# Mutating a minibinder against mannose-6-phosphate isomerase

The starting design is a three-helix, 66-residue minibinder lying across the strands of mannose-6-phosphate isomerase from Actinomycetes. All structures and binding effects here are computed, not measured.

Target sequence: MRHTCPTMSDNPATASLTAGRADPTDDLFVVERPWGRFEQFVTNEPCTVKIITVQPGHRLSLQTHDRRGEFWRILDGTLRVTVGHDTRTVRSGDSVWIPVRTLHRMESLGDTPVRVLEIAFGDFDEADIVRHDDDYAR

Starting design: SREDEMRIAVAILARVVRRLVRRRLGGEDAREMRREIEAAVDGAEDDDEAFDRLVDLLERVRERRR

Helices 1 and 3 form the interface. Binder M6, A9 and F51 gather around target F71, while binder L20 and L58 rest on target F41. Salt bridges accompany these nonpolar contacts, including binder D48 and D52 with target R73, and binder E59 with target R115.

Each trial mutates the baseline, the best binder so far.

## Trial 1

Problem: What does M to G at position 6 do?

Solution: It is predicted to weaken binding, so M6 stays. In helix 1, methionine lies against target F71, whereas glycine makes no lasting contact. Binder L20 also loses target F41. Reduced packing and glycine's poor helix propensity may both contribute.

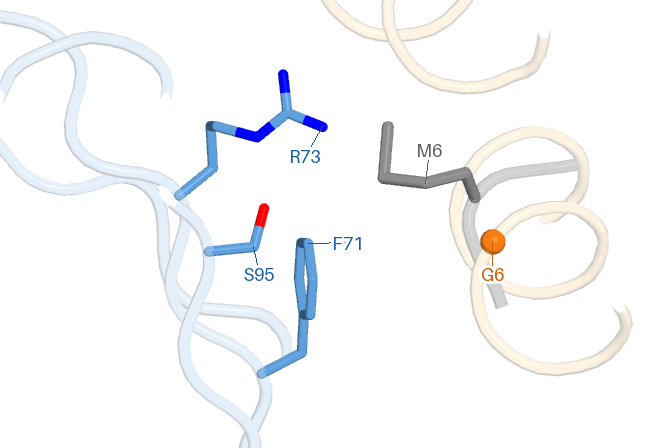
M to G at position 6, with the old residue in gray, the new in orange, and target F71, R73 and S95 in blue. These views use one predicted model apiece and draw its polar contacts as dashes; the text follows the consensus of the predictions, so the two can differ.

## Trial 2

Problem: How does I to R at position 8 fare?

Solution: Computed binding goes up, and R8 joins the baseline. Isoleucine at this helix 1 site has no stable partner, but arginine lies against target F121. Its longer side chain probably reaches a ring that isoleucine cannot.

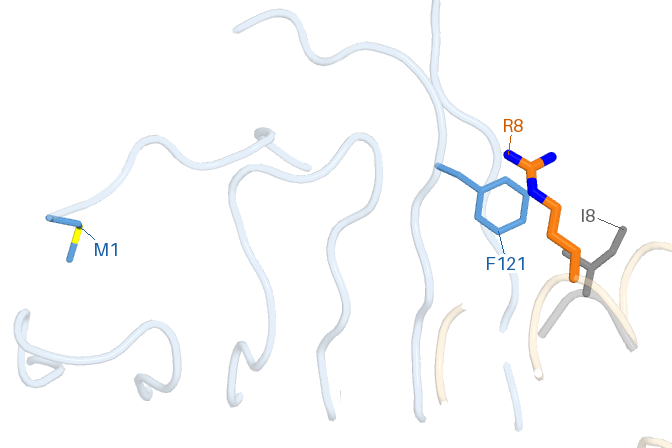
I to R at position 8, with target M1 and F121.

## Trial 3

Problem: What follows from E to H at position 5 and D to V at position 56?

Solution: The pair is predicted to boost binding and is kept. Binder H5 gives up glutamate's hydrogen bond to target W97 but packs against both target F71 and W97, plausibly because a ring suits this aromatic patch. Position 56 has no persistent contact either way, though its contribution cannot be separated.

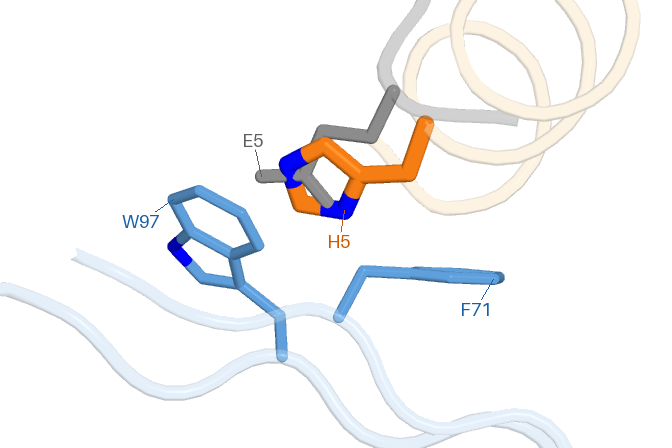
E to H at position 5, with target F71 and W97.

## Trial 4

Problem: What happens with R to M at position 15, D to N at 52, V to I at 55 and E to H at 59?

Solution: Predicted affinity is much lower, and the baseline stands. Binder M15 settles on target V42, which binder V16 loses. In helix 3, N52 reduces a salt bridge with target R73 to a hydrogen bond, H59 loses the bridge to target R115, and I55 still meets target L75. No single mutation can be blamed.

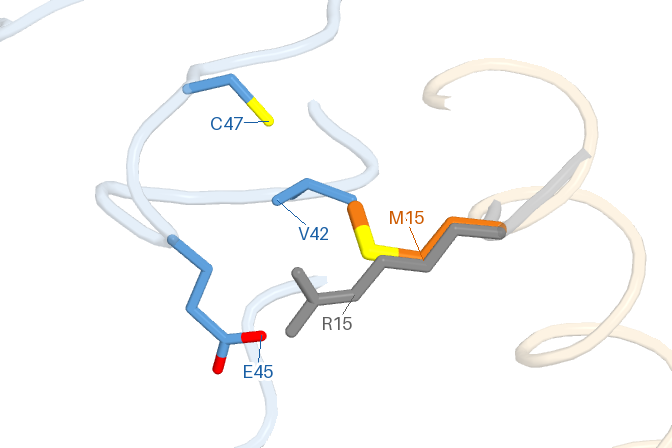
R to M at position 15, with the old binder overlaid on the new pose beside target V42, E45 and C47.

## Trial 5

Problem: How does the binder respond to L to Y at position 13, V to F at 55 and E to Y at 59?

Solution: The set is strongly disfavored by the calculation and is dropped. The original residues meet target L117, L75 and R115, respectively. Three aromatic rings may crowd this surface, but the variant cannot be placed reliably, so its contacts are unknown.

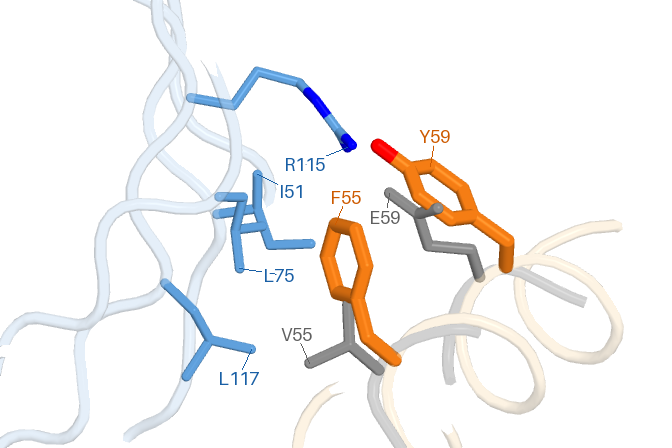
E to Y at position 59 and V to F at 55, overlaid on the earlier pose beside target I51, L75, R115 and L117.

## Trial 6

Problem: What comes of R to N at position 2, D to E at 48 and R to W at 62?

Solution: Computed binding goes down, so none is kept. Binder N2 removes a positive charge near target R73, but E48 loses the salt bridge to that arginine. Binder W62 rests on target L28 and F41, with a hydrogen bond replacing the salt bridge to target E39. The lost charge pairs may outweigh the gains.

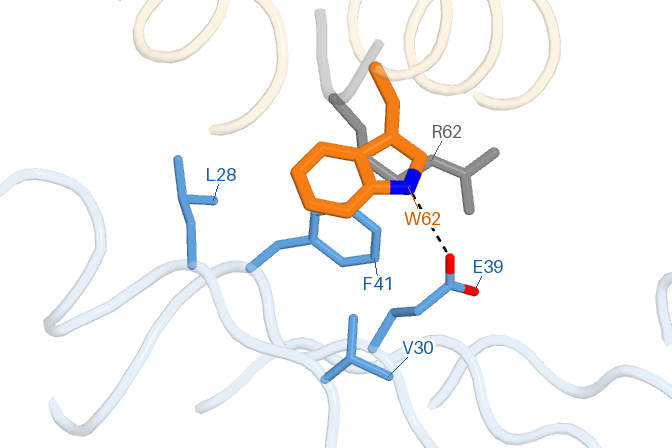
R to W at position 62, with target L28, V30, E39 and F41.

## Trial 7

Problem: What is the effect of M to L at position 6, D to N at 48 and E to L at 59?

Solution: Together they are predicted to strengthen binding, and all enter the baseline. Binder L6 only grazes target F71 and R73. Binder N48 trades a salt bridge with target R73 for a hydrogen bond, and L59 trades the bridge to target R115 for light contact with it and target I51. Binder R2 no longer sits near the like charge of target R73, but otherwise the contacts do not explain the gain.

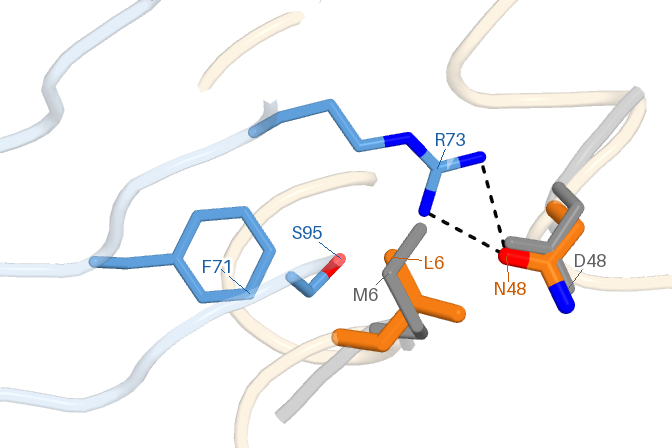
M to L at position 6 and D to N at 48, with target F71, R73 and S95.

## Trial 8

Problem: Where do I to V at position 37, D to N at 42 and F to L at 51 lead?

Solution: Predicted affinity is about the same, leaving the baseline in place. The two helix 2 positions do not engage the target. Binder L51 keeps phenylalanine's contacts with target F71 and R73 but loses target L117, as does binder L13. A smaller nonpolar side chain seems adequate here.

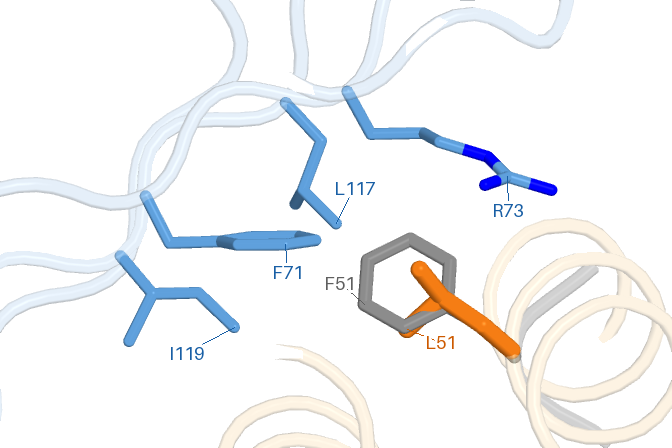
F to L at position 51, with target F71, R73, L117 and I119.

## Trial 9

Problem: What does E to Q at position 32 do?

Solution: Computed binding hardly changes, and the mutation is not adopted. Although the binder shifts on the target, neither side chain makes a lasting contact from helix 2, which may be why the charge matters little.

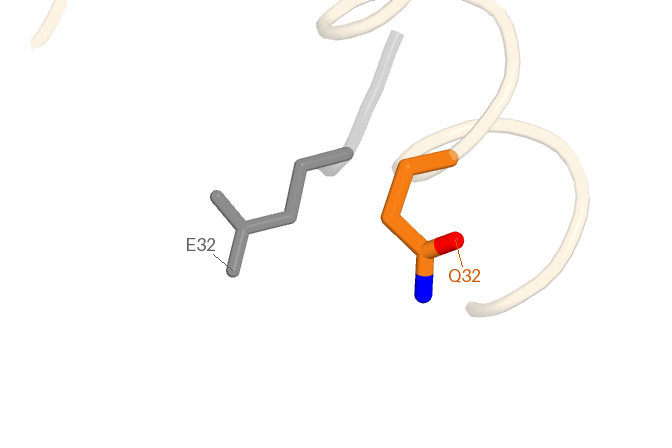
E to Q at position 32, with no target residue near enough to draw.

## Trial 10

Problem: How do H to R at position 5 and R to F at position 15 fare?

Solution: They are predicted to diminish binding greatly and are discarded. Binder R5 keeps target W97 but loses target F71. Binder F15 lies against target C5, whereas arginine brushed target E45 and P46. Losing histidine's contact with both rings may matter, but either mutation could be responsible.

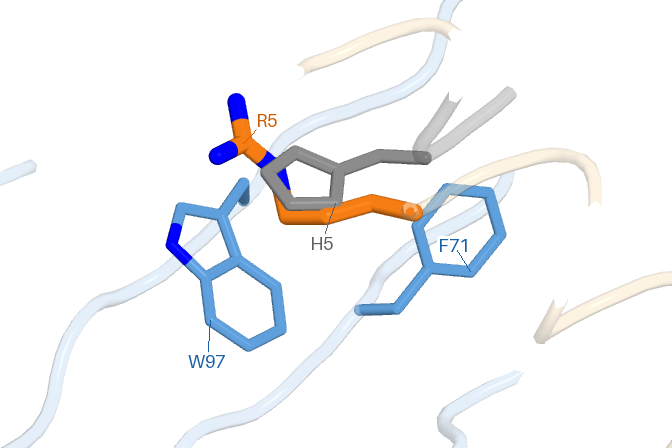
H to R at position 5, with target F71 and W97.

## Trial 11

Problem: What follows from F to E at position 51?

Solution: Computed binding goes down sharply, so F51 stays. Glutamate gains a salt bridge to target R73 and still touches target F71, but loses target L117. Binder H5 also loses target F71. Burying a carboxylate among nonpolar residues probably costs more than the bridge returns.

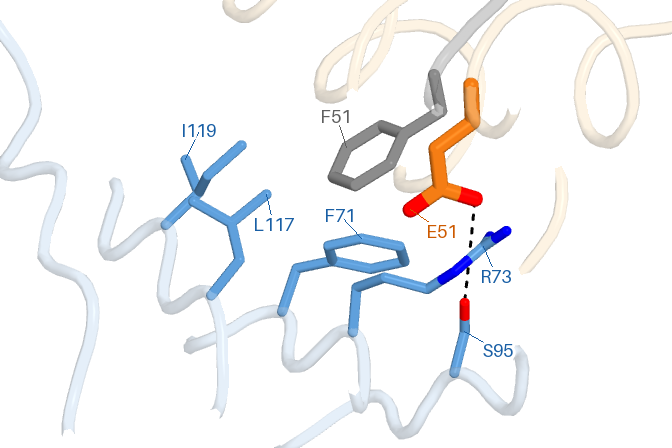
F to E at position 51, with target F71, R73, L117 and I119.

## Trial 12

Problem: What happens with R to I at position 19 and D to P at position 52?

Solution: The calculation shows no clear preference, and the baseline stands. Binder I19 loses the salt bridge to target E45, and P52 loses the one to target R73. Binder R23 now pairs with target E45, perhaps compensating. Proline usually strains a helix, but may be tolerated this near the start of helix 3.

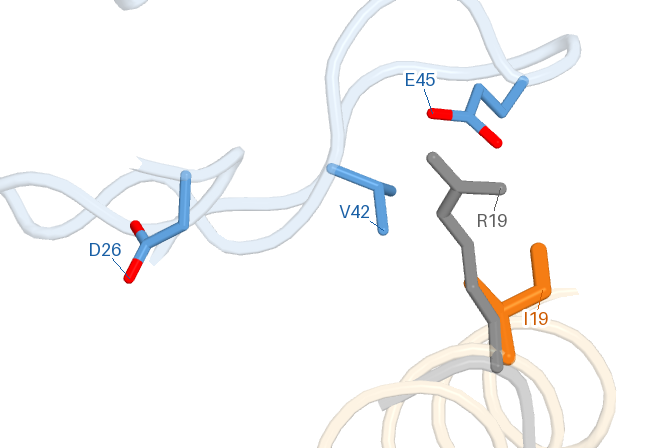
R to I at position 19, with target D26, V42 and E45.

## Trial 13

Problem: What comes of F to D at position 51, V to M at 55 and R to Y at 65?

Solution: Predicted affinity is far lower, and none is kept. In the baseline, F51 covers target F71, R73 and L117, V55 meets target L75, and R65 skims target L28. The variant has no dependable pose, but trial 11 makes the acid at position 51 a likely contributor.

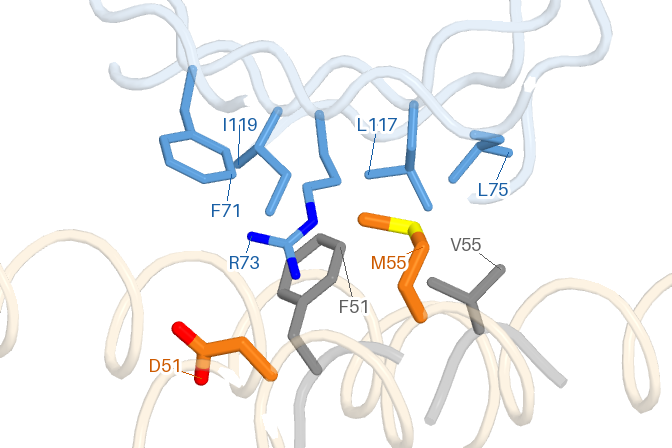
F to D at position 51 and V to M at 55, overlaid on the earlier pose beside target F71, R73, L75 and L117.

## Trial 14

Problem: What is the effect of R to E at position 15?

Solution: Computed binding stays roughly level, and R15 remains. Arginine only brushes target E45 and P46, and glutamate finds no regular partner. Such a peripheral site can apparently absorb a charge reversal.

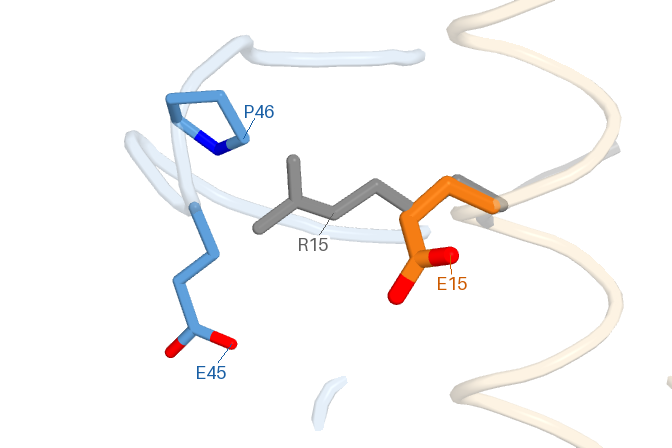
R to E at position 15, with target E45 and P46.

## Trial 15

Problem: How does the binder respond to R to N at position 19, F to D at 51 and L to M at 58?

Solution: The combination is predicted to weaken binding and is set aside. The pose shifts, and binder N19 loses target E45. Binder D51 pairs with target R73 but leaves target F71 and L117, again suggesting that charge cannot replace nonpolar packing here. Binder M58 extends from target F41 to target V49 and I51, though its own effect is unknown.

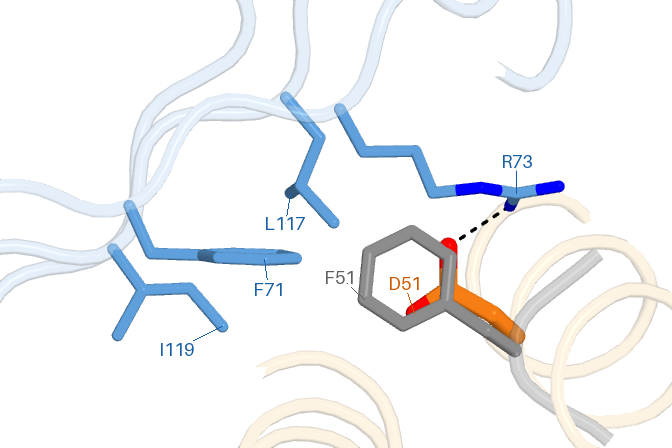
F to D at position 51, with target F71, R73, L117 and I119.

## Trial 16

Problem: Where do I to G at position 12, V to A at 21, A to S at 39 and F to L at 51 lead?

Solution: The set is favored by the calculation and becomes the baseline. Binder L51 retains target F71, R73 and L117. Binder G12 gives up target I119 and F121 and scarcely reaches target C47, while positions 21 and 39 stay off the interface. Binder L6, R15 and R19 gain packing on target F71, P46 and E45, respectively. Helix 1 may settle more snugly, but no mutation can be credited alone.

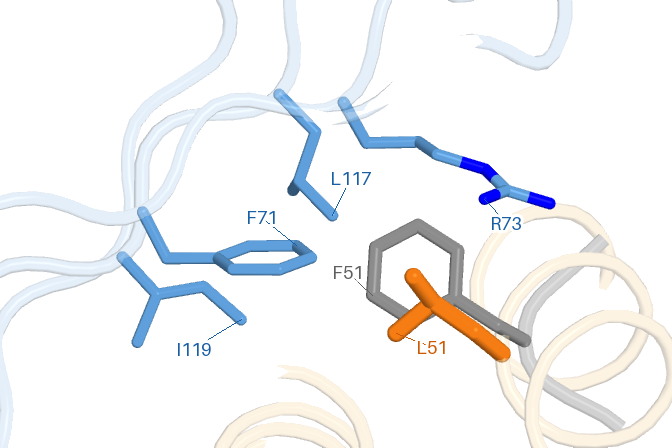
F to L at position 51, with target F71, R73, L117 and I119.

## The final design and what the target wants

Trial 16 gives the best design, with much higher predicted affinity than the start and a confidently modelled interface. It carries the new residues H5, L6, R8, G12, A21, S39, N48, L51, V56 and L59.

Final design: SREDHLRRAVAGLARVVRRLARRRLGGEDAREMRREIESAVDGAEDDNEALDRLVVLLLRVRERRR

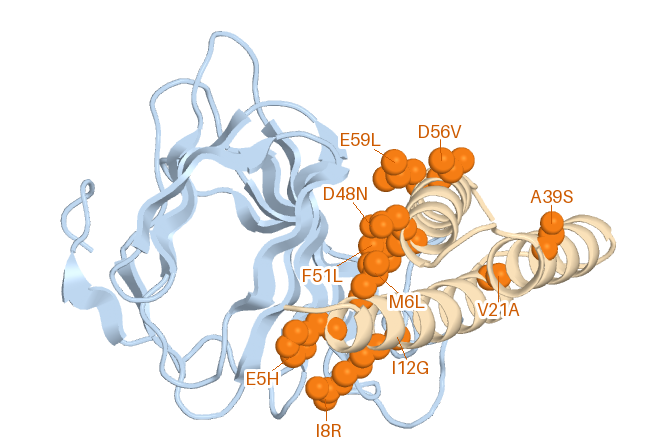
The final complex, with the target pale blue, the binder pale orange and side chains that differ from the start as orange spheres.

The predictions favor covering the target's aromatic and nonpolar strand surface. Single mutations support arginine at binder position 8 against target F121, a nonpolar side chain rather than glycine at position 6, and a nonpolar residue rather than an acid at position 51. Combined mutations suggest that leucine serves at both 6 and 51, and that histidine at 5 suits target F71 and W97.

The favored design also sets binder V16 on target V42 and V49, binder L20 and L58 on target F41, binder V55 on target L75, and binder L59 on target I51. Binder arginines 19, 23, 24 and 62 pair with the target's acids, while binder N48 and D52 meet target R73. Some salt bridges appear dispensable, so the predictions give no reason to sacrifice nonpolar packing for one. They also suggest avoiding residues larger than valine at position 55: every such variant is strongly disfavored, though each carries other mutations too.